Nanobody design against Gll1955

The target, Gll1955 protein from Gloeobacter (possibly one domain of it): MNAPPYSLAAKELANAEALQELIISLLVESLEEEQIDPEDIDLRQPLGSYGLSSVQALVLLGKLEKQVGFALSPTVLWNYPTIQALAGWLVEEIEAAAHRQEI

The starting nanobody: QVQLVESGGGLVQAGDSLRLSCAASGRTFSNRTIGWFRQALGKEREFVAVIIWILNKTYYTDSVKGRFTISRDNAKNTVYLQMNSLKPEDTAVYYCARPKLILPPDYSSPSEYEYWGQGTQVTVSS

In silico complex, binder last:
């Protein structure tokens, strides 16, 4: 008989502020050489404007995919190019995924 | 390169308190989840507490709830474990660790963690 491990529920990720902080953390990691202060990041500025290369953007997307637990189309960064837009879209996608598990 | 250094361990009597510190260097500040684990002699490393900064949440193993408190000081890039009402069964080497993922789904599993401190010994005599 195995007790369930302590784990985060999907609902805990369906929070725009938490997802914004997650994306900020990933962006800062991707741009380690620039040593950007997370507090200076503007949620409404396109991610590409921080000098993110195409390879770095795909790596960031892959890390985000692992974090949220479902596949993310490479086109997501074109459709939702700011932290605010991407986080807002992710909230909806996480909620949709959680709803499918309930059904 | 990420380095985690624990401090604050020592020999104390049952009922005493200790505060452990986990100081982070390098770019660990961008990954704000820090967990505490402990390993008693002859046992496997077990989960104690975790602070998940971006969710503003803390979690504890049942045996330490109400006695231990995990907290952070962002200005010092340091996470603390306040241990009150210590018992002999709390005797162990205490490790802080940073997970592979910023929001680890299984935050109690040592396998979710990639950077580990070298540990600090806590010994509680009866």
């Amino acid at each position: 008989m195995n007790a369930p491990p302590y784990s985060l529920a999907a609902k805990e990720l369906a929070n725009a502020e938490a997802l914004q902080e997650l994306i900020i953390s990933l962006l800062v990691e991707s741009l380690e050489e620039e040593q950007i202060d997370p507090e200076d990041i503007d949620l409404r500025q396109p991610l590409g404007s921080y000098g993110l290369s195409s390879v770095q953007a795909l790596v960031l997307l892959g890390k985000l995919e692992k974090q949220v637990g479902f596949a993310l189309s490479p086109t997501v960064l074109w459709n939702y190019p700011t932290i605010q837009a991407l986080a807002g879209w992710l909230v909806e996608e996480i909620e949709a995924a959680a709803h499918r598990q309930e059904i | 390169q990420v380095q985690l250094v624990e401090s604050g361990g020592g020999l104390v009597q049952a009922g005493d308190s200790l505060r452990l510190s986990c100081a982070a260097s390098g770019r660990t500040f961008s990954n704000r989840t820090i967990g505490w684990f402990r390993q008693a002699l002859g046992k496997e490393r077990e989960f104690v507490a975790v602070i998940i900064w971006i969710l503003n949440k803390t979690y504890y193993t049942d045996s330490v709830k109400g006695r231990f408190t995990i907290s952070r000081d962002n200005a010092k890039n340091t996470v603390y474990l306040q241990m009150n009402s210590l018992k002999p069964e709390d005797t162990a080497v205490y490790y802080c660790a940073r997970p592979k993922l910023i929001l680890p789904p299984d935050y109690s599993s040592p396998s979710e963690y990639e950077y580990w401190g070298q540990g600090t010994q806590v010994t509680v005599s009866s």

The target site combines a loop, Y6 to L8, with helical residues: nonpolar L13, A18, L22, L26 and V28, polar S25 and Q67, acidic E12, E21, E29 and E32, and basic K66. Numbering runs sequentially along each chain, not by an antibody scheme. All structures and binding outcomes here are computed, not measured. Each design alters the baseline, the best nanobody up to that point.

Q: What does I54H/L55F/S108D do in CDR2 and CDR3?

A: Predicted binding is reduced, and no reliable complex emerges. In the baseline, I54 rests against target E21 and L22, L55 against target L8 and E12, and S108 against target Y6. Rings or added charge may fit these spots poorly, but their effects cannot be separated.

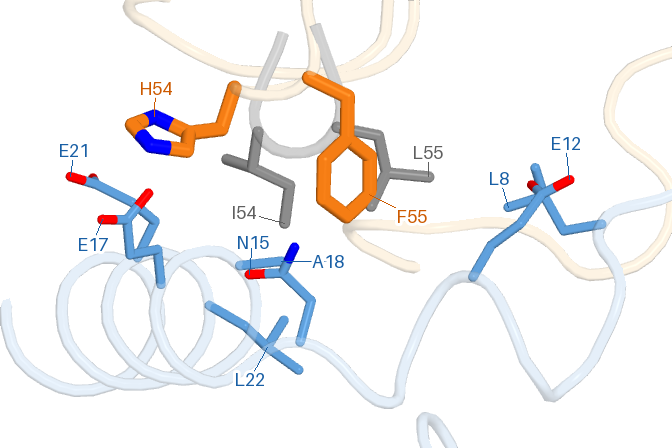
I54H and L55F are overlaid on the baseline pose near target L8, E12, E21 and L22, with old side chains gray, new ones orange and target residues blue. Dashes in these pictures mark polar contacts in a single prediction; only those that persist from model to model count as bonds in the text.

Q: How does K57Y/L103A/P104V fare in the same loops?

A: It reduces predicted binding and leaves the pose uncertain. Baseline K57 and P104 only graze the target, whereas L103 lies against target L8, L13 and Q67. Alanine removes most of that nonpolar side chain, a plausible but unisolated cause.

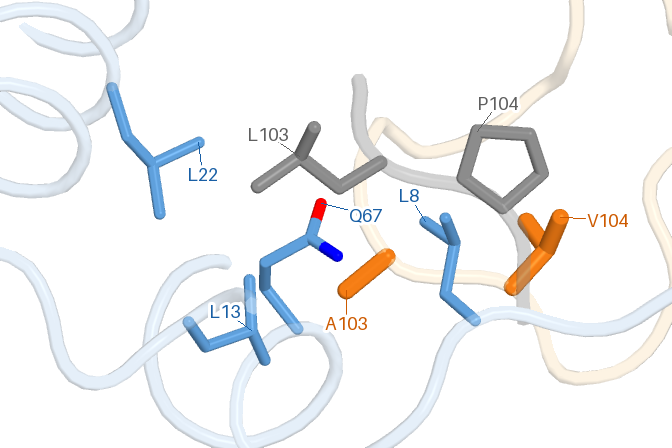
L103A and P104V are overlaid on the baseline pose beside target L8, L13, L22 and Q67.

Q: What about L101D alone, in CDR3?

A: Predicted binding is essentially unchanged, so the baseline stays. Leucine only brushes target K66 and Q67, while aspartate forms a salt bridge with K66. The cost of taking the charges out of water may offset their attraction.

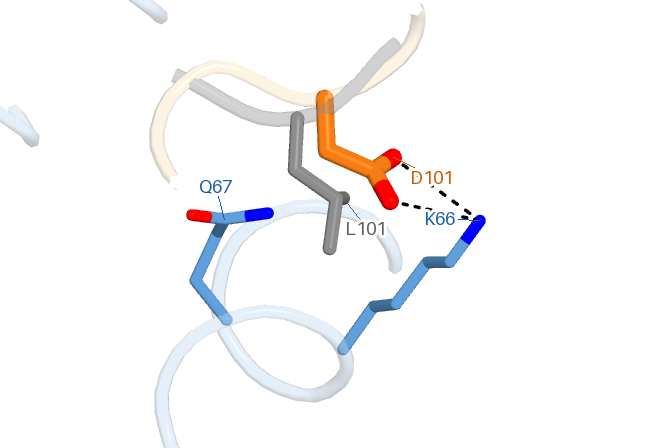
L101D is shown with target K66 and Q67.

Q: What follows from L101M/P104N/S108E, all in CDR3?

A: Predicted binding is reduced, with no dependable pose. The originals lie near target K66, L8 and Y6, respectively. Losing proline may loosen the loop, and glutamate adds charge beside an aromatic ring, but neither explanation is tested alone.

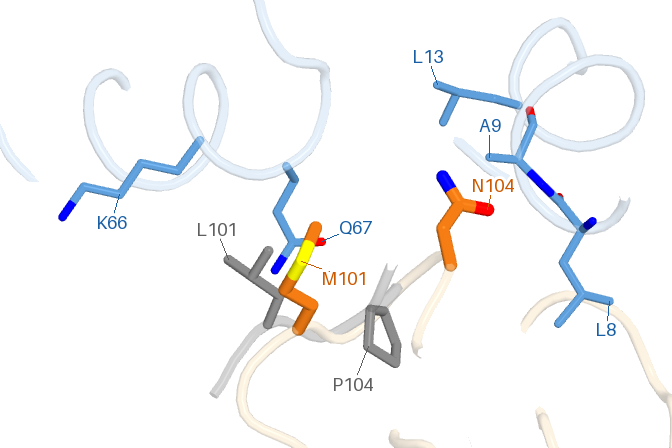
P104N and L101M are shown near target L8, L13, K66 and Q67.

Q: And I54F/L103S/P105I, across CDR2 and CDR3?

A: This design has reduced predicted binding and cannot be placed with confidence. It enlarges the side chain facing target E21 and L22, puts polar serine beside target L8 and L13, and replaces a proline whose backbone hydrogen-bonds to target L8. Any of these could contribute.

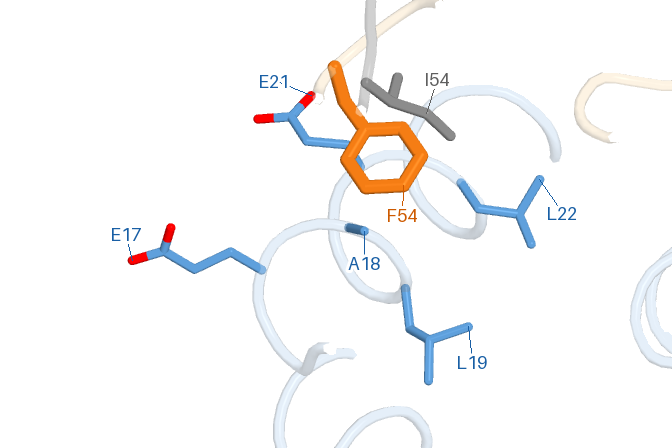
I54F is overlaid on the baseline pose near target A18, E21 and L22.

Q: How does N31L/I102F/D106W behave in CDR1 and CDR3?

A: Predicted binding is reduced, again without a trustworthy pose. Baseline N31 has no lasting contact, D106 skims target Y6 and S7, and I102 nestles against target L22 and L26. The aromatic replacements may be too bulky.

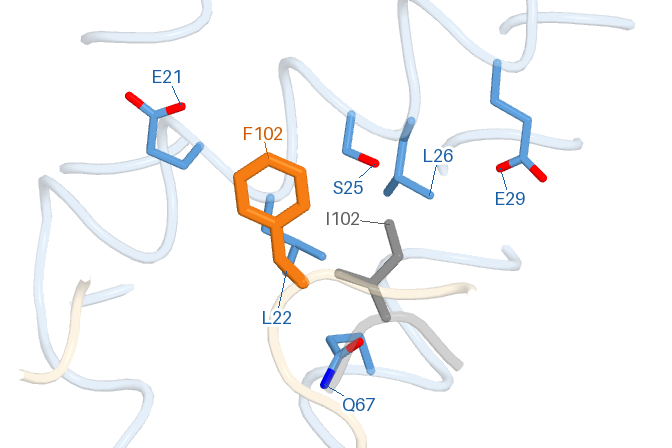
I102F is shown near target L22, S25 and L26.

Q: What happens with L101V alone?

A: Valine reduces predicted binding, and the pose becomes unreliable. Leucine's faint contact with target K66 and Q67 does not explain this. Since aspartate is tolerated, valine's branching next to the backbone may disturb CDR3.

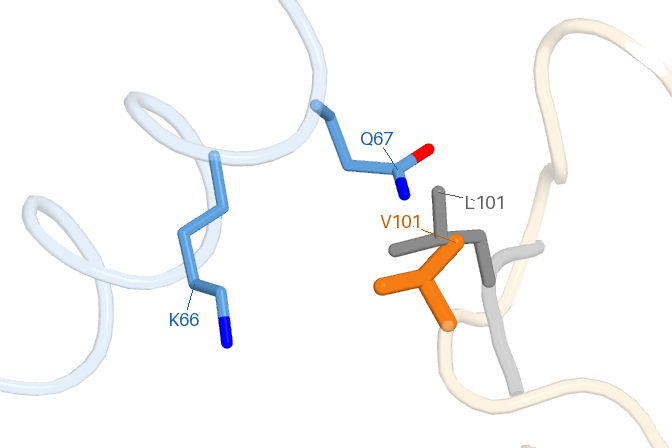
L101V is shown with target K66 and Q67.

Q: What does R27L/F29Y/P105L bring to CDR1 and CDR3?

A: Predicted binding is improved, and this becomes the baseline. L27 gives up arginine's contact with target E32. Y29, where phenylalanine had no steady partner, hydrogen-bonds to target E21 and meets target S25 and P38. L105 keeps the backbone bond to target L8 and adds nonpolar contact with L8 and L13. Binder T61 and S108 also gain hydrogen bonds to target Y6. The new hydroxyl and leucine surface may both help.

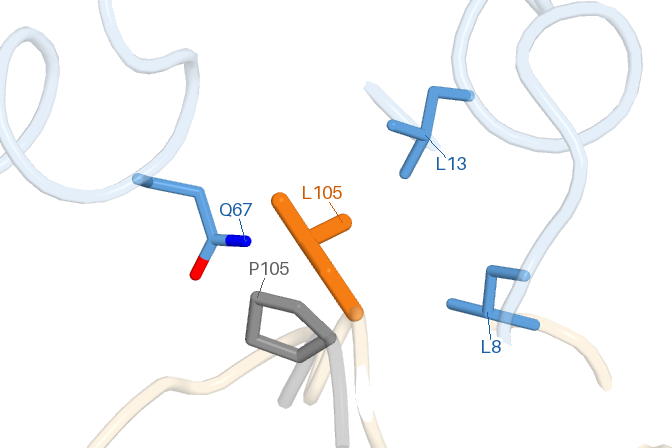
P105L is shown beside target L8, L13 and Q67.

Q: What is the effect of W53Y/Y59L/I102V, in CDR2 and CDR3?

A: The changes improve predicted binding and are carried forward. Position 53 still only grazes target E21. L59 loses tyrosine's hydrogen bond to target E12 and most of its contact with L8. V102 retains target L22, L26 and the backbone bond to Q67, and also touches S25. Binder D62 gains a hydrogen bond to target Y6. Smaller side chains may let the loops settle better, though the credit cannot be divided.

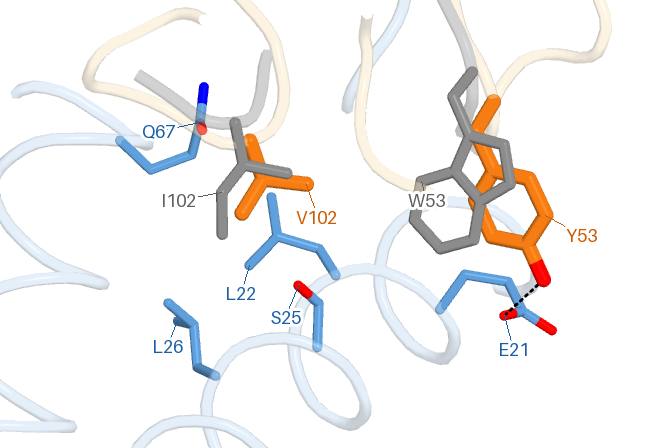
I102V and W53Y are shown near target E21, L22, S25 and L26.

Q: How does Y53W/L59I/Y107S compare, in those same loops?

A: Predicted binding is reduced. W53 makes no lasting contact, and I59 touches target Y6 instead of L8. Y107 covers target Y6, S7 and L8, whereas serine offers just a backbone hydrogen bond to Y6. Binder T61 and D62 also lose hold of Y6. The missing ring is a likely contributor.

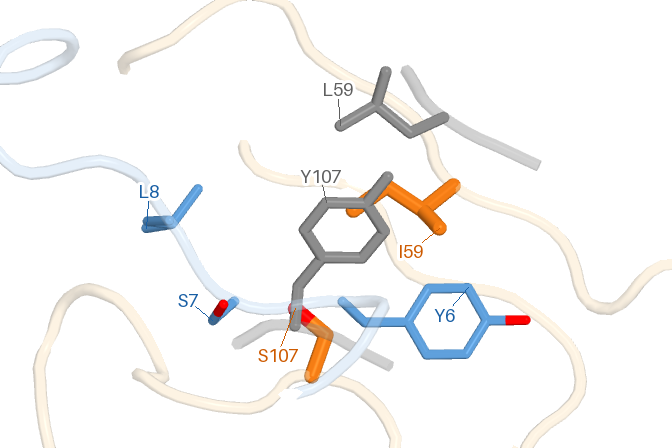
Y107S and L59I are shown with target Y6, S7 and L8.

Q: What does L103A do by itself, in CDR3?

A: Predicted binding is greatly reduced, and no convincing pose remains. Baseline L103 presses against target L13, while its backbone hydrogen-bonds to target Q67. Alanine could make that bond too, so the loss probably reflects the missing nonpolar bulk. This fits the earlier results with alanine and serine here.

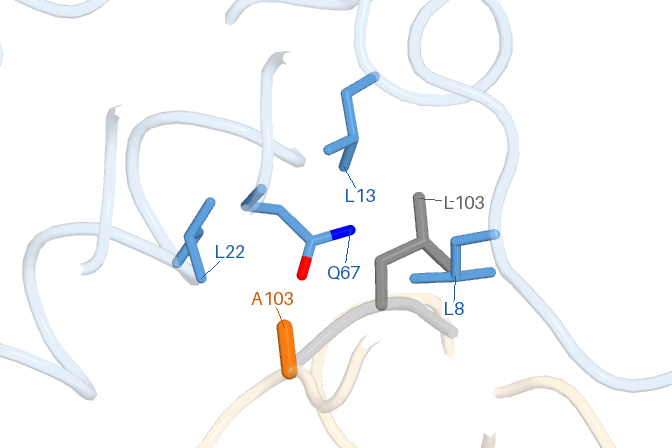
L103A is shown near target L8, L13, L22 and Q67.

Q: And I52S by itself, in CDR2?

A: Serine improves predicted binding and joins the baseline. Isoleucine only skims target L8, and serine has no steady contact, so the benefit seems indirect. Binder L59 and the Y60 backbone now engage target Y6, while T61 and D62 lose contacts there, and L103 reaches target L22. Removing bulk may allow this repositioning.

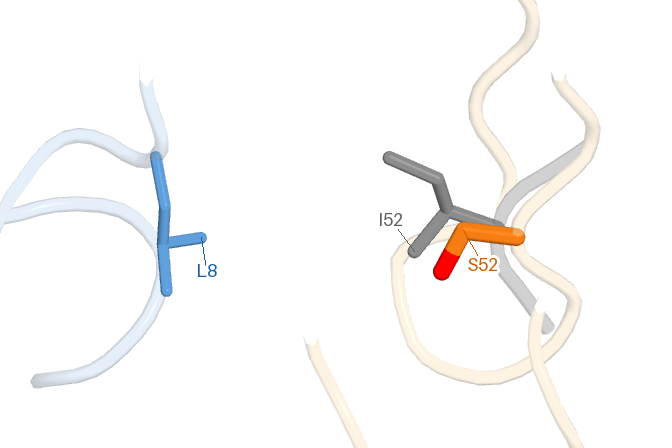
I52S is shown with target L8.

Q: What comes of L27R/V102I/L105T, in CDR1 and CDR3?

A: Predicted binding is sharply reduced. R27 forms a salt bridge with target E32, but binder R98 loses its bridge to target E29. I102 keeps valine's contacts and adds target S25, and T105 preserves the backbone bond to target L8. The lost bridge may matter, but the contacts do not readily explain so large a drop.

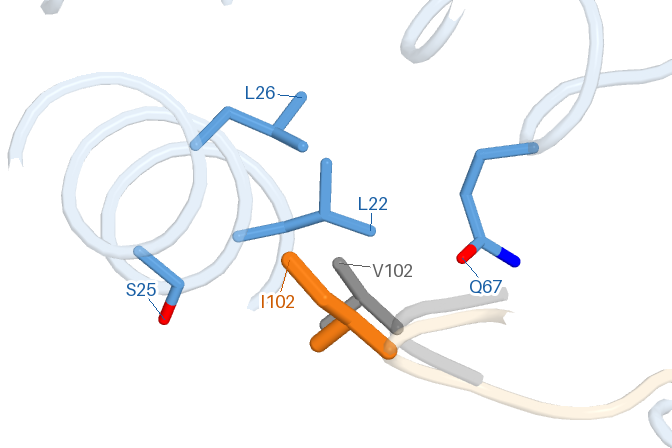
V102I is shown near target L22, S25, L26 and Q67.

Q: How about G26R/T28I/V102L, also in CDR1 and CDR3?

A: This reduces predicted binding by a wide margin. R26, replacing a glycine with no steady contact, pairs with target E32, and again the bridge from binder R98 to target E29 disappears. I28 loses threonine's light touch on target V28, L102 adds target S25, and binder I54 leaves target E21. Reaching for E32 or enlarging position 102 may shift the nanobody unfavorably.

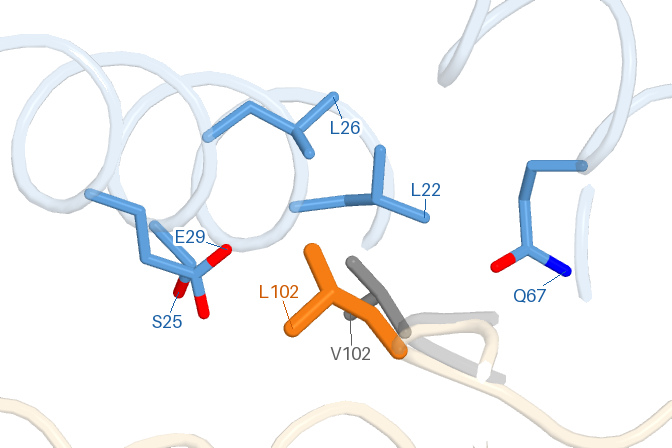
V102L is shown near target L22, S25, L26 and E29.

Q: Where does T28I/Y107S/S108A lead, in those two loops?

A: To greatly reduced predicted binding. I28 again leaves target V28, and A108 still touches target Y6. S107 hydrogen-bonds to Y6 but gives up tyrosine's coverage of target S7 and L8. Binder Y60 loses its bond to Y6, and I54 its contact with target L22. Both designs with Y107S lose ground, suggesting that a small polar group cannot replace the ring.

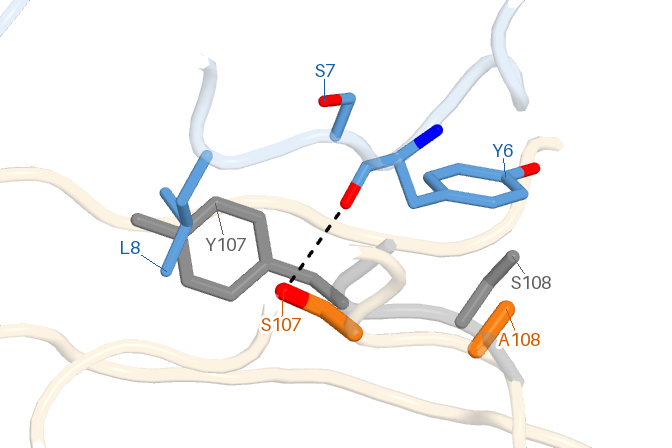
Y107S and S108A are shown with target Y6, S7 and L8.

Q: What does T28F do alone, in CDR1?

A: Predicted binding is about the same, and the baseline stands. Threonine grazes target V28, while phenylalanine finds no steady partner, although binder N31 gains a hydrogen bond to target E21. Position 28 appears peripheral.

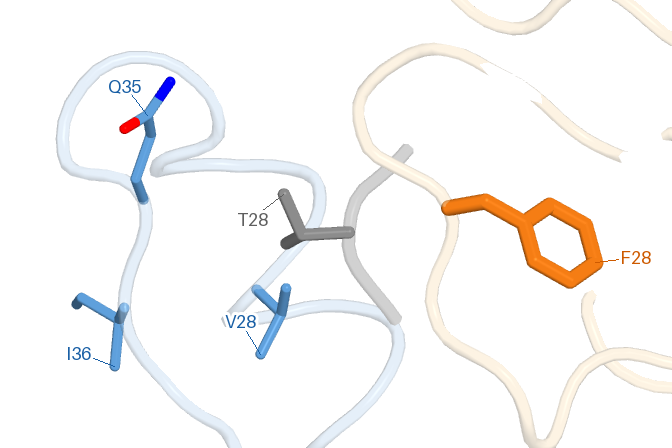
T28F is shown near target V28, Q35 and I36.

The best design carries R27L/F29Y/I52S/W53Y/Y59L/I102V/P105L. Its predicted binding is greatly improved over the start, and its modelled interface is moderately confident.

Its sequence: QVQLVESGGGLVQAGDSLRLSCAASGLTYSNRTIGWFRQALGKEREFVAVISYILNKTLYTDSVKGRFTISRDNAKNTVYLQMNSLKPEDTAVYYCARPKLVLPLDYSSPSEYEYWGQGTQVTVSS

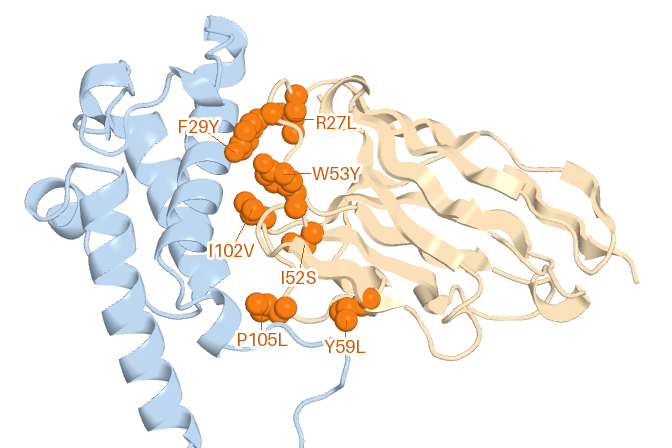
The final complex shows the target in pale blue and the nanobody in pale orange, with side chains that differ from the start as orange spheres.

The predictions favor a CDR3 that lays nonpolar side chains against the target's leucines. Binder L103 has the clearest support, and V102 fits beside target L22 and L26, with both backbones bonding to target Q67. Binder L105 and Y107 make backbone hydrogen bonds along the target's Y6 to L8 loop, which the Y107 ring covers. Binder F47, L59, Y60 and S108 surround target Y6.

In CDR2, the predictions favor a small serine at 52 and retain aliphatic I54 against target A18, E21 and L22. Basic side chains complete the modelled interface, with binder R32 and R98 pairing with target E29, and K57 with target E12.

The changes to avoid, by these predictions, are shrinking L103 and putting valine at 101. Removing the Y107 ring, enlarging V102, placing rings at 54 and adding arginine toward target E32 also look unfavorable, though each is seen only alongside other changes. A new salt bridge does not by itself mean better predicted binding.